# What does this oxidoreductase surface ask of a small binder?

The target is a nitroreductase family deazaflavin-dependent oxidoreductase from Amycolatopsis, and the sequence shown may be one domain of it. The binder is a minibinder of 65 residues.

Target sequence: MIFLTTTGARTGKKHRVTLGALDIDGRLVVVASAMGSPKHPAWYHNLRHNPLVTVETEAETFEAEAVLPPDRDELFAAVVEREPGFADYQARTTRVLPVVELRRLDG

Where does the binder sit? It covers a mixed patch. Target strands supply a basic stretch, Lys13 to Arg16, followed by Val17, Thr18 and Leu19. One target helix offers Ala42, Trp43 and Asn46, while another offers Phe86, Asp88, Tyr89 and Arg92. Between them lie loop residues such as Ser33, Ala34, Met35 and Glu83.

Starting binder: QSLIESFLRLAENVEDEYEAEEALSVGAVILQERKVFFNFYGMSASERIRYLYSYFEELYEEENQ

Predicted starting complex, target first:
Amino acid sequence: MIFLTTTGARTGKKHRVTLGALDIDGRLVVVASAMGSPKHPAWYHNLRHNPLVTVETEAETFEAEAVLPPDRDELFAAVVEREPGFADYQARTTRVLPVVELRRLDG
Amino acid sequence: QSLIESFLRLAENVEDEYEAEEALSVGAVILQERKVFFNFYGMSASERIRYLYSYFEELYEEENQ
Repeated sequence: MIFLTTTGARTGKKHRVTLGALDIDGRLVVVASAMGSPKHPAWYHNLRHNPLVTVETEAETFEAEAVLPPDRDELFAAVVEREPGFADYQARTTRVLPVVELRRLDG
Repeated sequence: QSLIESFLRLAENVEDEYEAEEALSVGAVILQERKVFFNFYGMSASERIRYLYSYFEELYEEENQ
């Protein structure tokens, strides 16, 4: 799991959430499923406005760029293979569940 | 402090959308780690929090006996 901190689009207020992140071929991936909620979560809207986010893992804290990868469908299929419940979340809503890649900014 | 304790603390004091989302995000990770799938179709954020609070409170009591 990770903690993701995003910045409020209008307020600049920090918003920290706990997410189940997946490593897919070296890519750190999170899905904006919100357990099947019909609306995108606030943290997703925040990173669309300001893609600079903070990621905390057990081992480290780092800054990242949150991106919407062009191969989203392949990544989502890989997510479903590991965590089948995401297919059920997707089936219960008309919104396309965003797949977000967290790309470390420095190394 | 366990993720269940963190959820219960957060869920007791939800006053806005960010706090609700923070609490529910912890709840989602607990369910994912325990391989428990629960679908909240048709439930509001407050209804989901109340359901998970009762569910996790019972689990916490069982694990601390």

How far can the results be trusted? The structures and the changes in binding are a model's computed predictions; nobody has measured them here. Each design below is compared with the parent sequence, meaning the best one so far.

## Y18S and Y41D

What happens when two binder tyrosines become small or charged? Tyr18, on helix 2, packs on the target's Lys13, His15 and Ala42 and hydrogen-bonds to Asn46. Tyr41, in a loop, packs on Arg92. The design carries Y18S and Y41D together.

It ranks far lower, so the parent sequence stays. The model finds no reliable placement for either new residue. Serine is probably too small to replace the tyrosine ring at 18, though the pair leaves the blame unassigned.

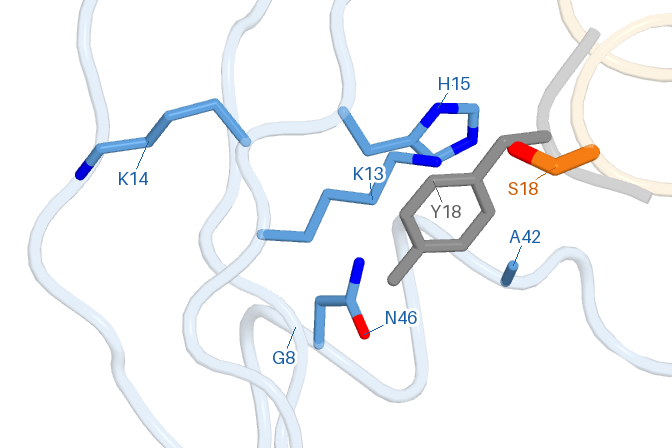
Close-up of Y18S with target residues Gly8, Lys13, Lys14, His15, Ala42 and Asn46; the old side chain is gray, the new one orange and the target blue. Dashes in these pictures mark polar contacts in a single prediction; the text follows the consensus of the predictions, so the two can differ.

## E21F and F38H

Can an aromatic ring stand in for a helix 2 acid? Glu21 hydrogen-bonds to His15 and to the backbone of Ala42 and Trp43, and packs on His15, Pro41 and Ala42. Phe38, in the loop, only grazes Tyr89. The mutations are E21F and F38H.

The pair is predicted to destabilize the complex by a large margin, and the parent sequence is kept. No dependable pose emerges. Phenylalanine's side chain cannot hydrogen-bond, which plausibly costs the design at 21, but F38H is not tested separately.

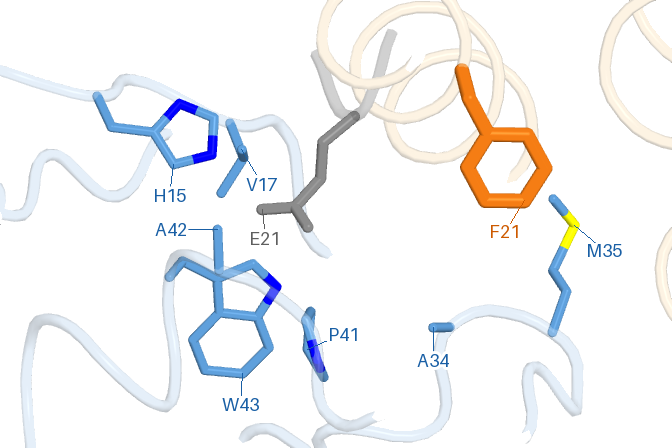
Close-up of E21F with target residues His15, Val17, Ala34, Met35, Pro41, Ala42 and Trp43.

## A28E and F37S

What if helix 2 gains an acid while the loop loses a ring? Ala28 packs on Met35. Phe37 packs on Gly85, Asp88 and Tyr89. The design combines A28E with F37S.

It is predicted to bind more tightly, and both mutations carry forward. Glu28 now hydrogen-bonds to Ser33 and packs on Met35 and Tyr89. Ser37 hydrogen-bonds to Arg92, as does the backbone of Phe38, while Gln32 no longer packs on Glu83. New polar contacts may explain the gain, but the two mutations cannot be told apart.

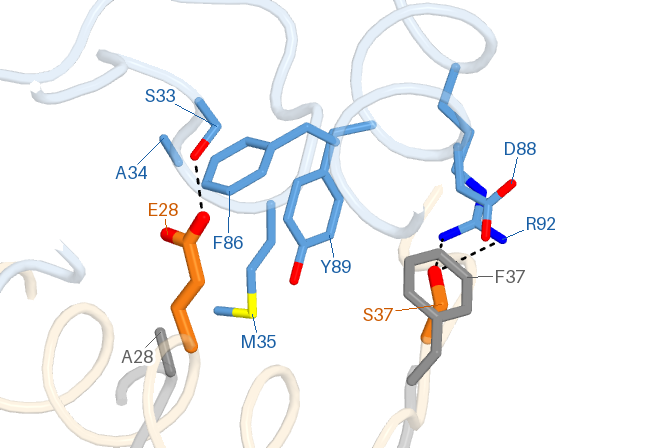
Close-up of A28E and F37S with target residues Ser33, Ala34, Met35, Phe86, Asp88, Tyr89 and Arg92.

## E22Q and Q32H

Do two modest polar swaps on helix 2 matter? Glu22 lies lightly against His15, Arg16 and Val17, and Gln32 packs on Phe86. The mutations are E22Q and Q32H.

This design ranks lower, and neither mutation is kept. Yet both residues gain contacts: Gln22 hydrogen-bonds to the backbone of Arg16, and His32 packs on Phe86 and Tyr89 and hydrogen-bonds to Tyr89. Meanwhile Lys35 loses its salt bridge with Glu83. That lost charge pairing may contribute to the decline; which mutation is responsible stays open.

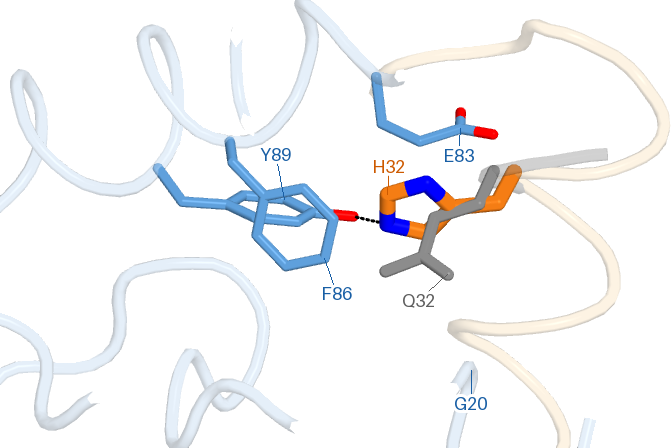
Close-up of Q32H with target residues Gly20, Glu83, Phe86 and Tyr89.

## Y18F and K35G

Is the ring at 18 enough without its hydroxyl? Tyr18 packs on Lys13, His15 and Ala42 and hydrogen-bonds to Asn46. Lys35, in the loop, forms a salt bridge with Glu83. Here Y18F joins K35G.

The combination is computed to be strongly unfavorable, so the parent sequence stands. Its pose is unreliable. Phenylalanine cannot make the Asn46 hydrogen bond and glycine cannot make the salt bridge; either loss could matter, and the design does not say which.

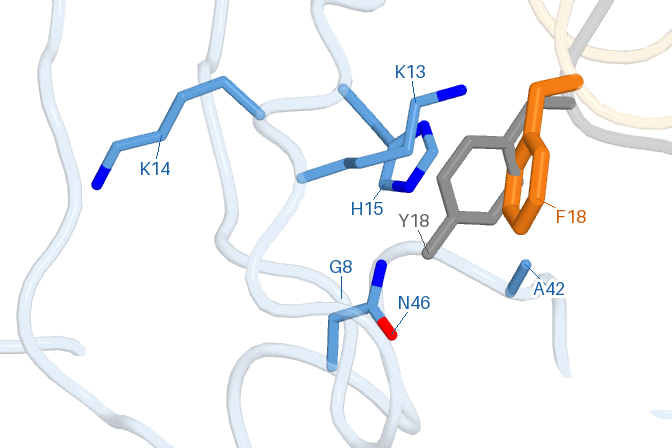
Close-up of Y18F with target residues Gly8, Lys13, Lys14, His15, Ala42 and Asn46.

## S37M, L59V and E61K

What does a flexible, nonpolar side chain do at 37? Ser37 hydrogen-bonds to Arg92. Leu59 and Glu61, on helix 3, have no steady contact with the target. The design makes S37M, L59V and E61K.

It ranks higher than its parent, and all three mutations carry forward. Met37 packs on Gly85, Asp88, Tyr89 and Arg92, while positions 59 and 61 still touch nothing steadily. The larger nonpolar surface at 37 is the likelier source of the gain, though the helix 3 mutations are not ruled out.

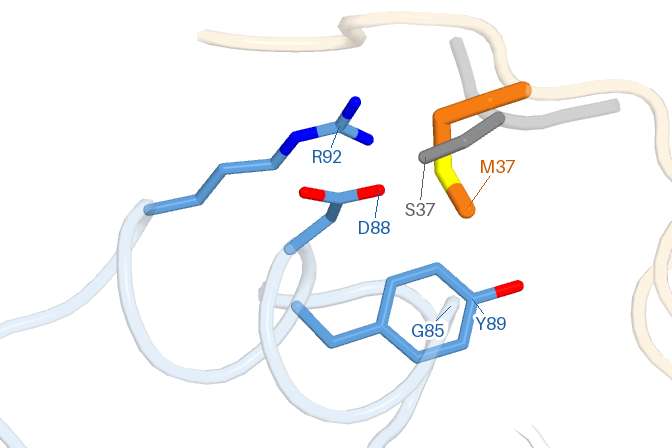
Close-up of S37M with target residues Gly85, Asp88, Tyr89 and Arg92.

## E17K and E21D

Can the acid at 21 be one carbon shorter? Glu21 hydrogen-bonds to His15 and to the backbone of Ala42 and Trp43, and now packs on Trp43 as well as His15, Pro41 and Ala42. Glu17 merely brushes Ala42. The mutations are E17K and E21D.

The complex is predicted to be much weaker, leaving the parent sequence in place. Neither residue has a trustworthy position. Aspartate keeps the charge but has less reach, which may be the difficulty, with E17K as a second possible cause.

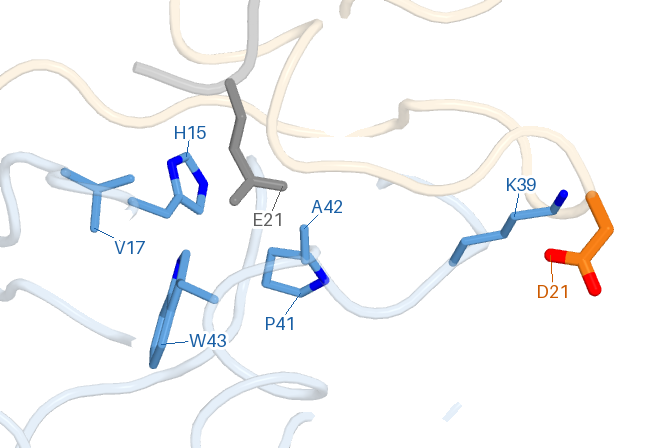
Close-up of E21D with target residues His15, Val17, Lys39, Pro41, Ala42 and Trp43.

## E21L and K35M

Would nonpolar side chains serve in place of two charged ones? Glu21 holds His15 and the Ala42–Trp43 backbone by hydrogen bonds, and Lys35 pairs with Glu83. The design has E21L and K35M.

It ranks far lower and is set aside. The model again reaches no firm pose. Leucine and methionine carry no charge, so neither can replace the polar contacts of the parent sequence, a plausible but unseparated pair of losses.

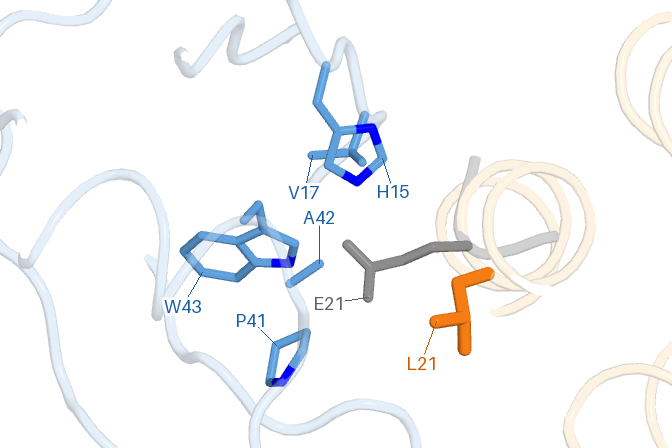
Close-up of E21L with target residues His15, Val17, Pro41, Ala42 and Trp43.

## Y18L and E21D

What if both helix 2 anchors change at once? Tyr18 serves Lys13, His15, Ala42 and Asn46; Glu21 serves His15, Pro41, Ala42 and Trp43. The mutations are Y18L and E21D.

Computed to be highly unfavorable, the pair is not carried forward. No settled pose appears for either residue. Leucine is nonpolar but lacks both ring and hydroxyl, which may suit 18 poorly; E21D clouds the reading.

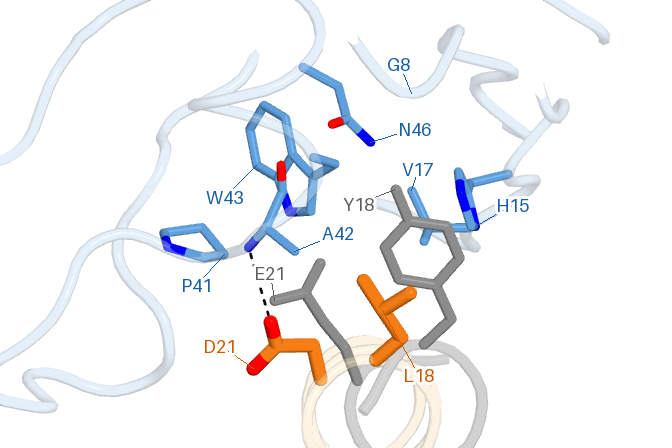
Close-up of E21D and Y18L with target residues Gly8, His15, Val17, Pro41, Ala42, Trp43 and Asn46.

## E21F and F38W

Does phenylalanine at 21 fare differently beside a larger ring at 38? Glu21 keeps its hydrogen bonds to His15 and the backbone of Ala42 and Trp43. Phe38 contributes a hydrogen bond from its own backbone to Arg92. The design pairs E21F with F38W.

It is predicted to bind far more weakly, and the parent sequence remains. Its pose is not dependable. As with the earlier E21F design, the missing polar group at 21 is a reasonable suspect, while F38W remains untested alone.

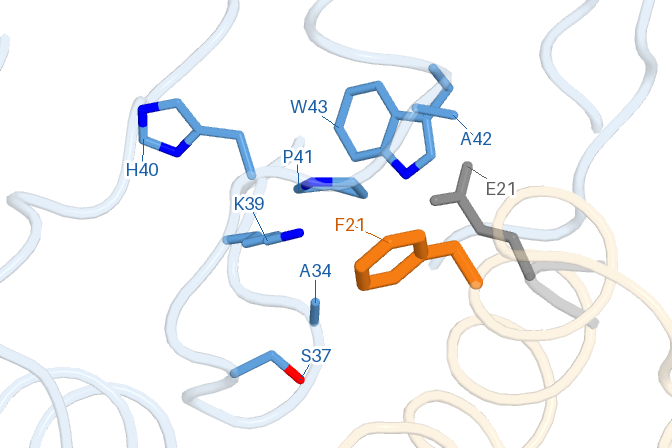
Close-up of E21F with target residues Ala34, Ser37, Lys39, His40, Pro41, Ala42 and Trp43.

## E21G and E22D

Can an acid next door take over from Glu21? Glu21 makes the hydrogen bonds just described, whereas Glu22 only skims His15, Arg16 and Val17. The mutations are E21G and E22D.

The design ranks far lower, so neither is kept. Asp22 does pack on Val17 and Ala42 and hydrogen-bonds to the backbone of Ala42 and Trp43, but Gly21 has only faint contact with Ala34 and Pro41. Elsewhere, Asp16 loses its salt bridge with Lys13, and Tyr18 leaves Lys13 and His15 for His45. Leu3 gains Thr18 and Leu24 gains Ala34. The neighbor's acid apparently recovers only part of the network: the His15 hydrogen bond is gone.

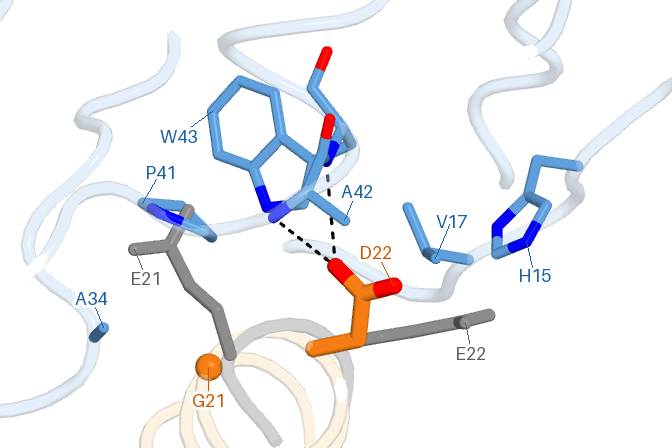
Close-up of E21G and E22D, with the old binder laid onto the new pose, and target residues His15, Val17, Ala34, Pro41, Ala42 and Trp43.

## Y18D, E21D and M37H

How does the interface take three polar replacements? Tyr18 and Glu21 hold their usual contacts, and Met37 packs on Gly85, Asp88, Tyr89 and Arg92. The design makes Y18D, E21D and M37H.

It is predicted to destabilize the complex severely, and the parent sequence stays. None of the three new residues is placed with confidence. Aspartate at 18 has no ring to pack with, one likely weakness among three changes.

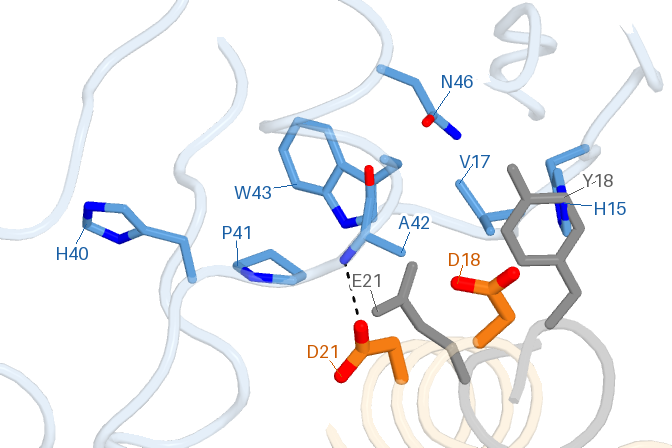
Close-up of E21D and Y18D with target residues His15, Val17, His40, Pro41, Ala42, Trp43 and Asn46.

## V26Q and F40V

Does Met35 need a ring over it? Phe40, in the loop, packs on Met35, and Val26 lightly touches Thr18. The mutations are V26Q and F40V.

This design ranks far lower and is not adopted. Val40 has just slight contact with Met35 and Arg92, and Gln26 touches Thr18 as lightly as before. Tyr18 loses Lys13 and Met37 loses Arg92. Valine's smaller surface may cover Met35 poorly, but these contact changes hardly account for so large a drop.

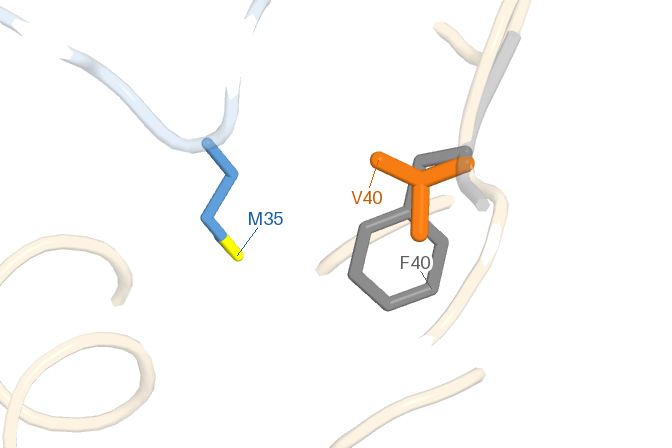
Close-up of F40V with target residue Met35.

## E22L and V29A

How much side chain does position 29 need? Val29 packs on Met1, Thr18 and Leu19. Glu22 lies loosely by His15, Arg16 and Val17. The design carries E22L and V29A.

It is computed to be very unfavorable, and both mutations are dropped. No convincing pose results. Alanine offers less nonpolar surface than valine, a possible reason, while E22L also removes a negative charge near basic residues.

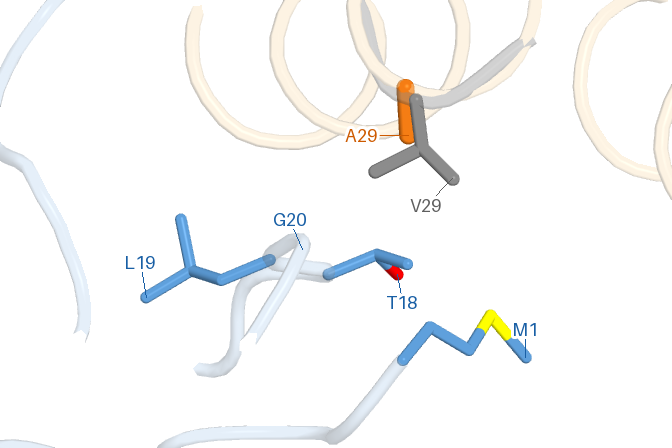
Close-up of V29A with target residues Met1, Thr18, Leu19 and Gly20.

## Y18Q, E21D and L52V

Could a polar amide replace the tyrosine? Tyr18 combines packing with its Asn46 hydrogen bond, Glu21 holds His15 and the nearby backbone, and Leu52 on helix 3 lightly touches Met35. The mutations are Y18Q, E21D and L52V.

Predicted binding is much weaker, so the parent sequence is retained. The model gives no solid pose. Glutamine can hydrogen-bond but is not aromatic, which may leave the packing unfilled; the three effects cannot be divided.

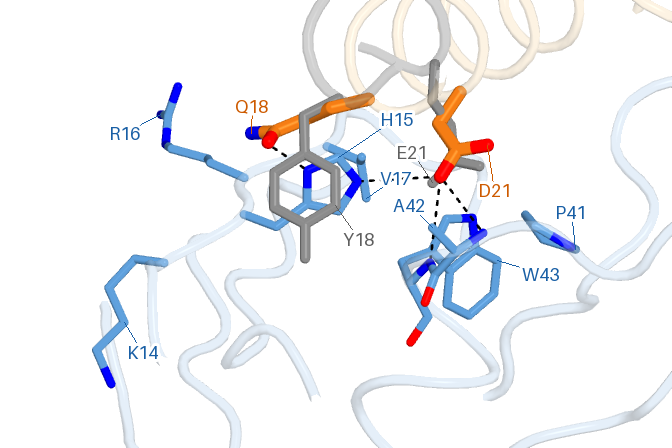
Close-up of E21D and Y18Q with target residues Lys14, His15, Arg16, Val17, Pro41, Ala42 and Trp43.

## V29I, Q32E and F40Y

What do three close relatives do together? Val29 packs on Met1, Thr18 and Leu19; Gln32 lightly touches Gly20, Glu83, Phe86 and Tyr89; Phe40 packs on Met35. The design has V29I, Q32E and F40Y.

It ranks far lower, and none is kept. Ile29 holds Thr18 and Leu19 but not Met1. Glu32 packs on and hydrogen-bonds to Tyr89, yet Tyr40 has no steady contact. Leu31 gains Met35 while Leu24 loses it, Glu21 loses Trp43, and Glu28 loses its Ser33 hydrogen bond. The added hydroxyl at 40 may sit badly near nonpolar Met35, but no single cause stands out.

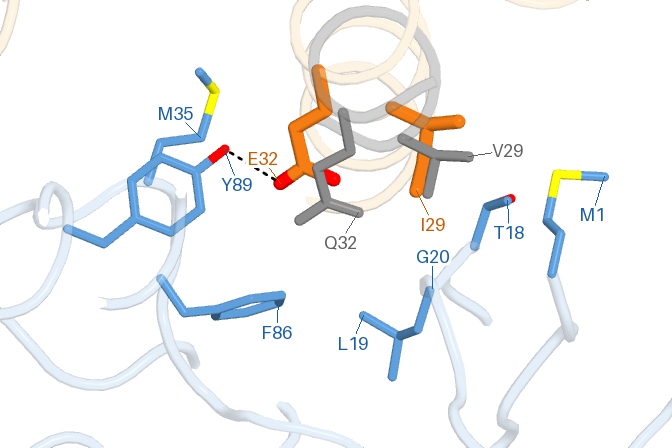
Close-up of V29I and Q32E with target residues Met1, Thr18, Leu19, Gly20, Met35, Phe86 and Tyr89.

## Q32M and N39D

What does a nonpolar chain do at 32? Gln32 has only light contact with Gly20, Glu83, Phe86 and Tyr89, and Asn39 packs on Arg92. The mutations are Q32M and N39D.

The pair is predicted to stabilize the complex, and both carry forward. Met32 packs on Glu83, Gly85, Phe86 and Tyr89, while Asp39 only grazes Arg92. Glu28 gains Ala34, though Val29 loses Met1 and Met37 loses Arg92. Methionine's nonpolar surface beside two aromatic residues is the likelier help, without proof that N39D is neutral.

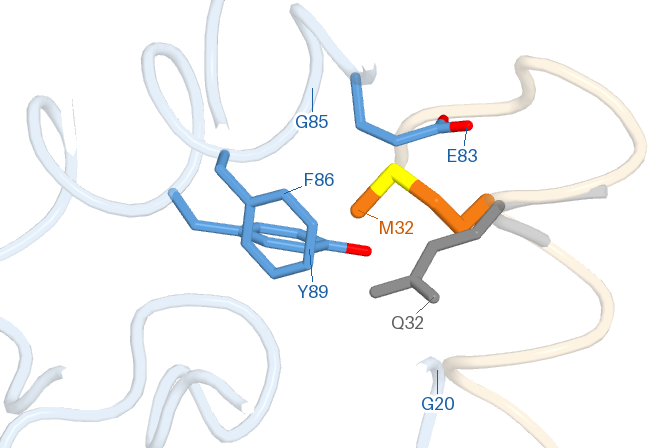
Close-up of Q32M with target residues Gly20, Glu83, Gly85, Phe86 and Tyr89.

## Which design ends up best?

The Q32M and N39D design is the overall best, and it ranks far higher than the starting binder. Relative to that start it carries A28E, F37M (reached through serine), Q32M, N39D, L59V and E61K.

Final binder: QSLIESFLRLAENVEDEYEAEEALSVGEVILMERKVMFDFYGMSASERIRYLYSYFEEVYKEENQ

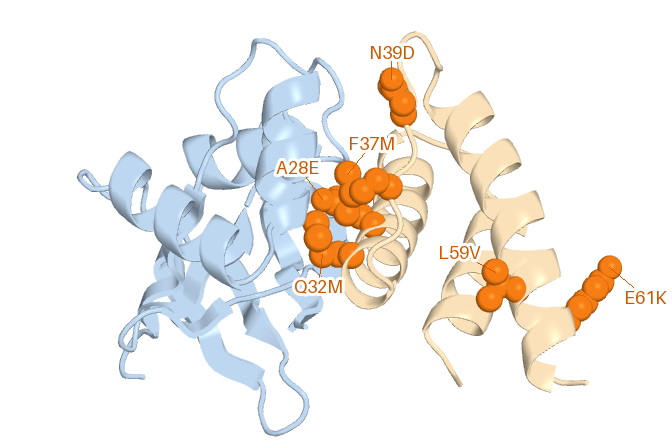
The whole final complex, target pale blue and binder pale orange, with the side chains that differ from the start as orange spheres.

## What does this target want from a binder?

The predictions favor keeping Tyr18 and Glu21 on helix 2. At 18, serine, phenylalanine, leucine, aspartate and glutamine all accompany large drops, consistent with a need for both ring and hydroxyl beside His15, Ala42 and Asn46. At 21, phenylalanine, leucine, glycine and even aspartate do too, which suggests an acid of glutamate's length facing His15 and the Ala42–Trp43 backbone. Every one of these designs carries other mutations, so the pattern is suggestive rather than proven.

Around Phe86 and Tyr89, nonpolar reach looks useful: methionine at 32 and 37 appears in designs that rank higher, while histidine or glutamate at 32, and histidine at 37, appear in ones that rank lower. Glu28 is a promising polar partner for Ser33, though it arrived together with a change at 37.

Elsewhere, the safer course is to keep Phe40 over Met35, Val29 against Thr18 and Leu19, and Lys35 opposite Glu83, since each replacement tried there sits in a design that ranks far lower. What should be avoided? Above all, trading away the helix 2 anchors, or assuming that a new hydrogen bond makes up for contacts lost elsewhere.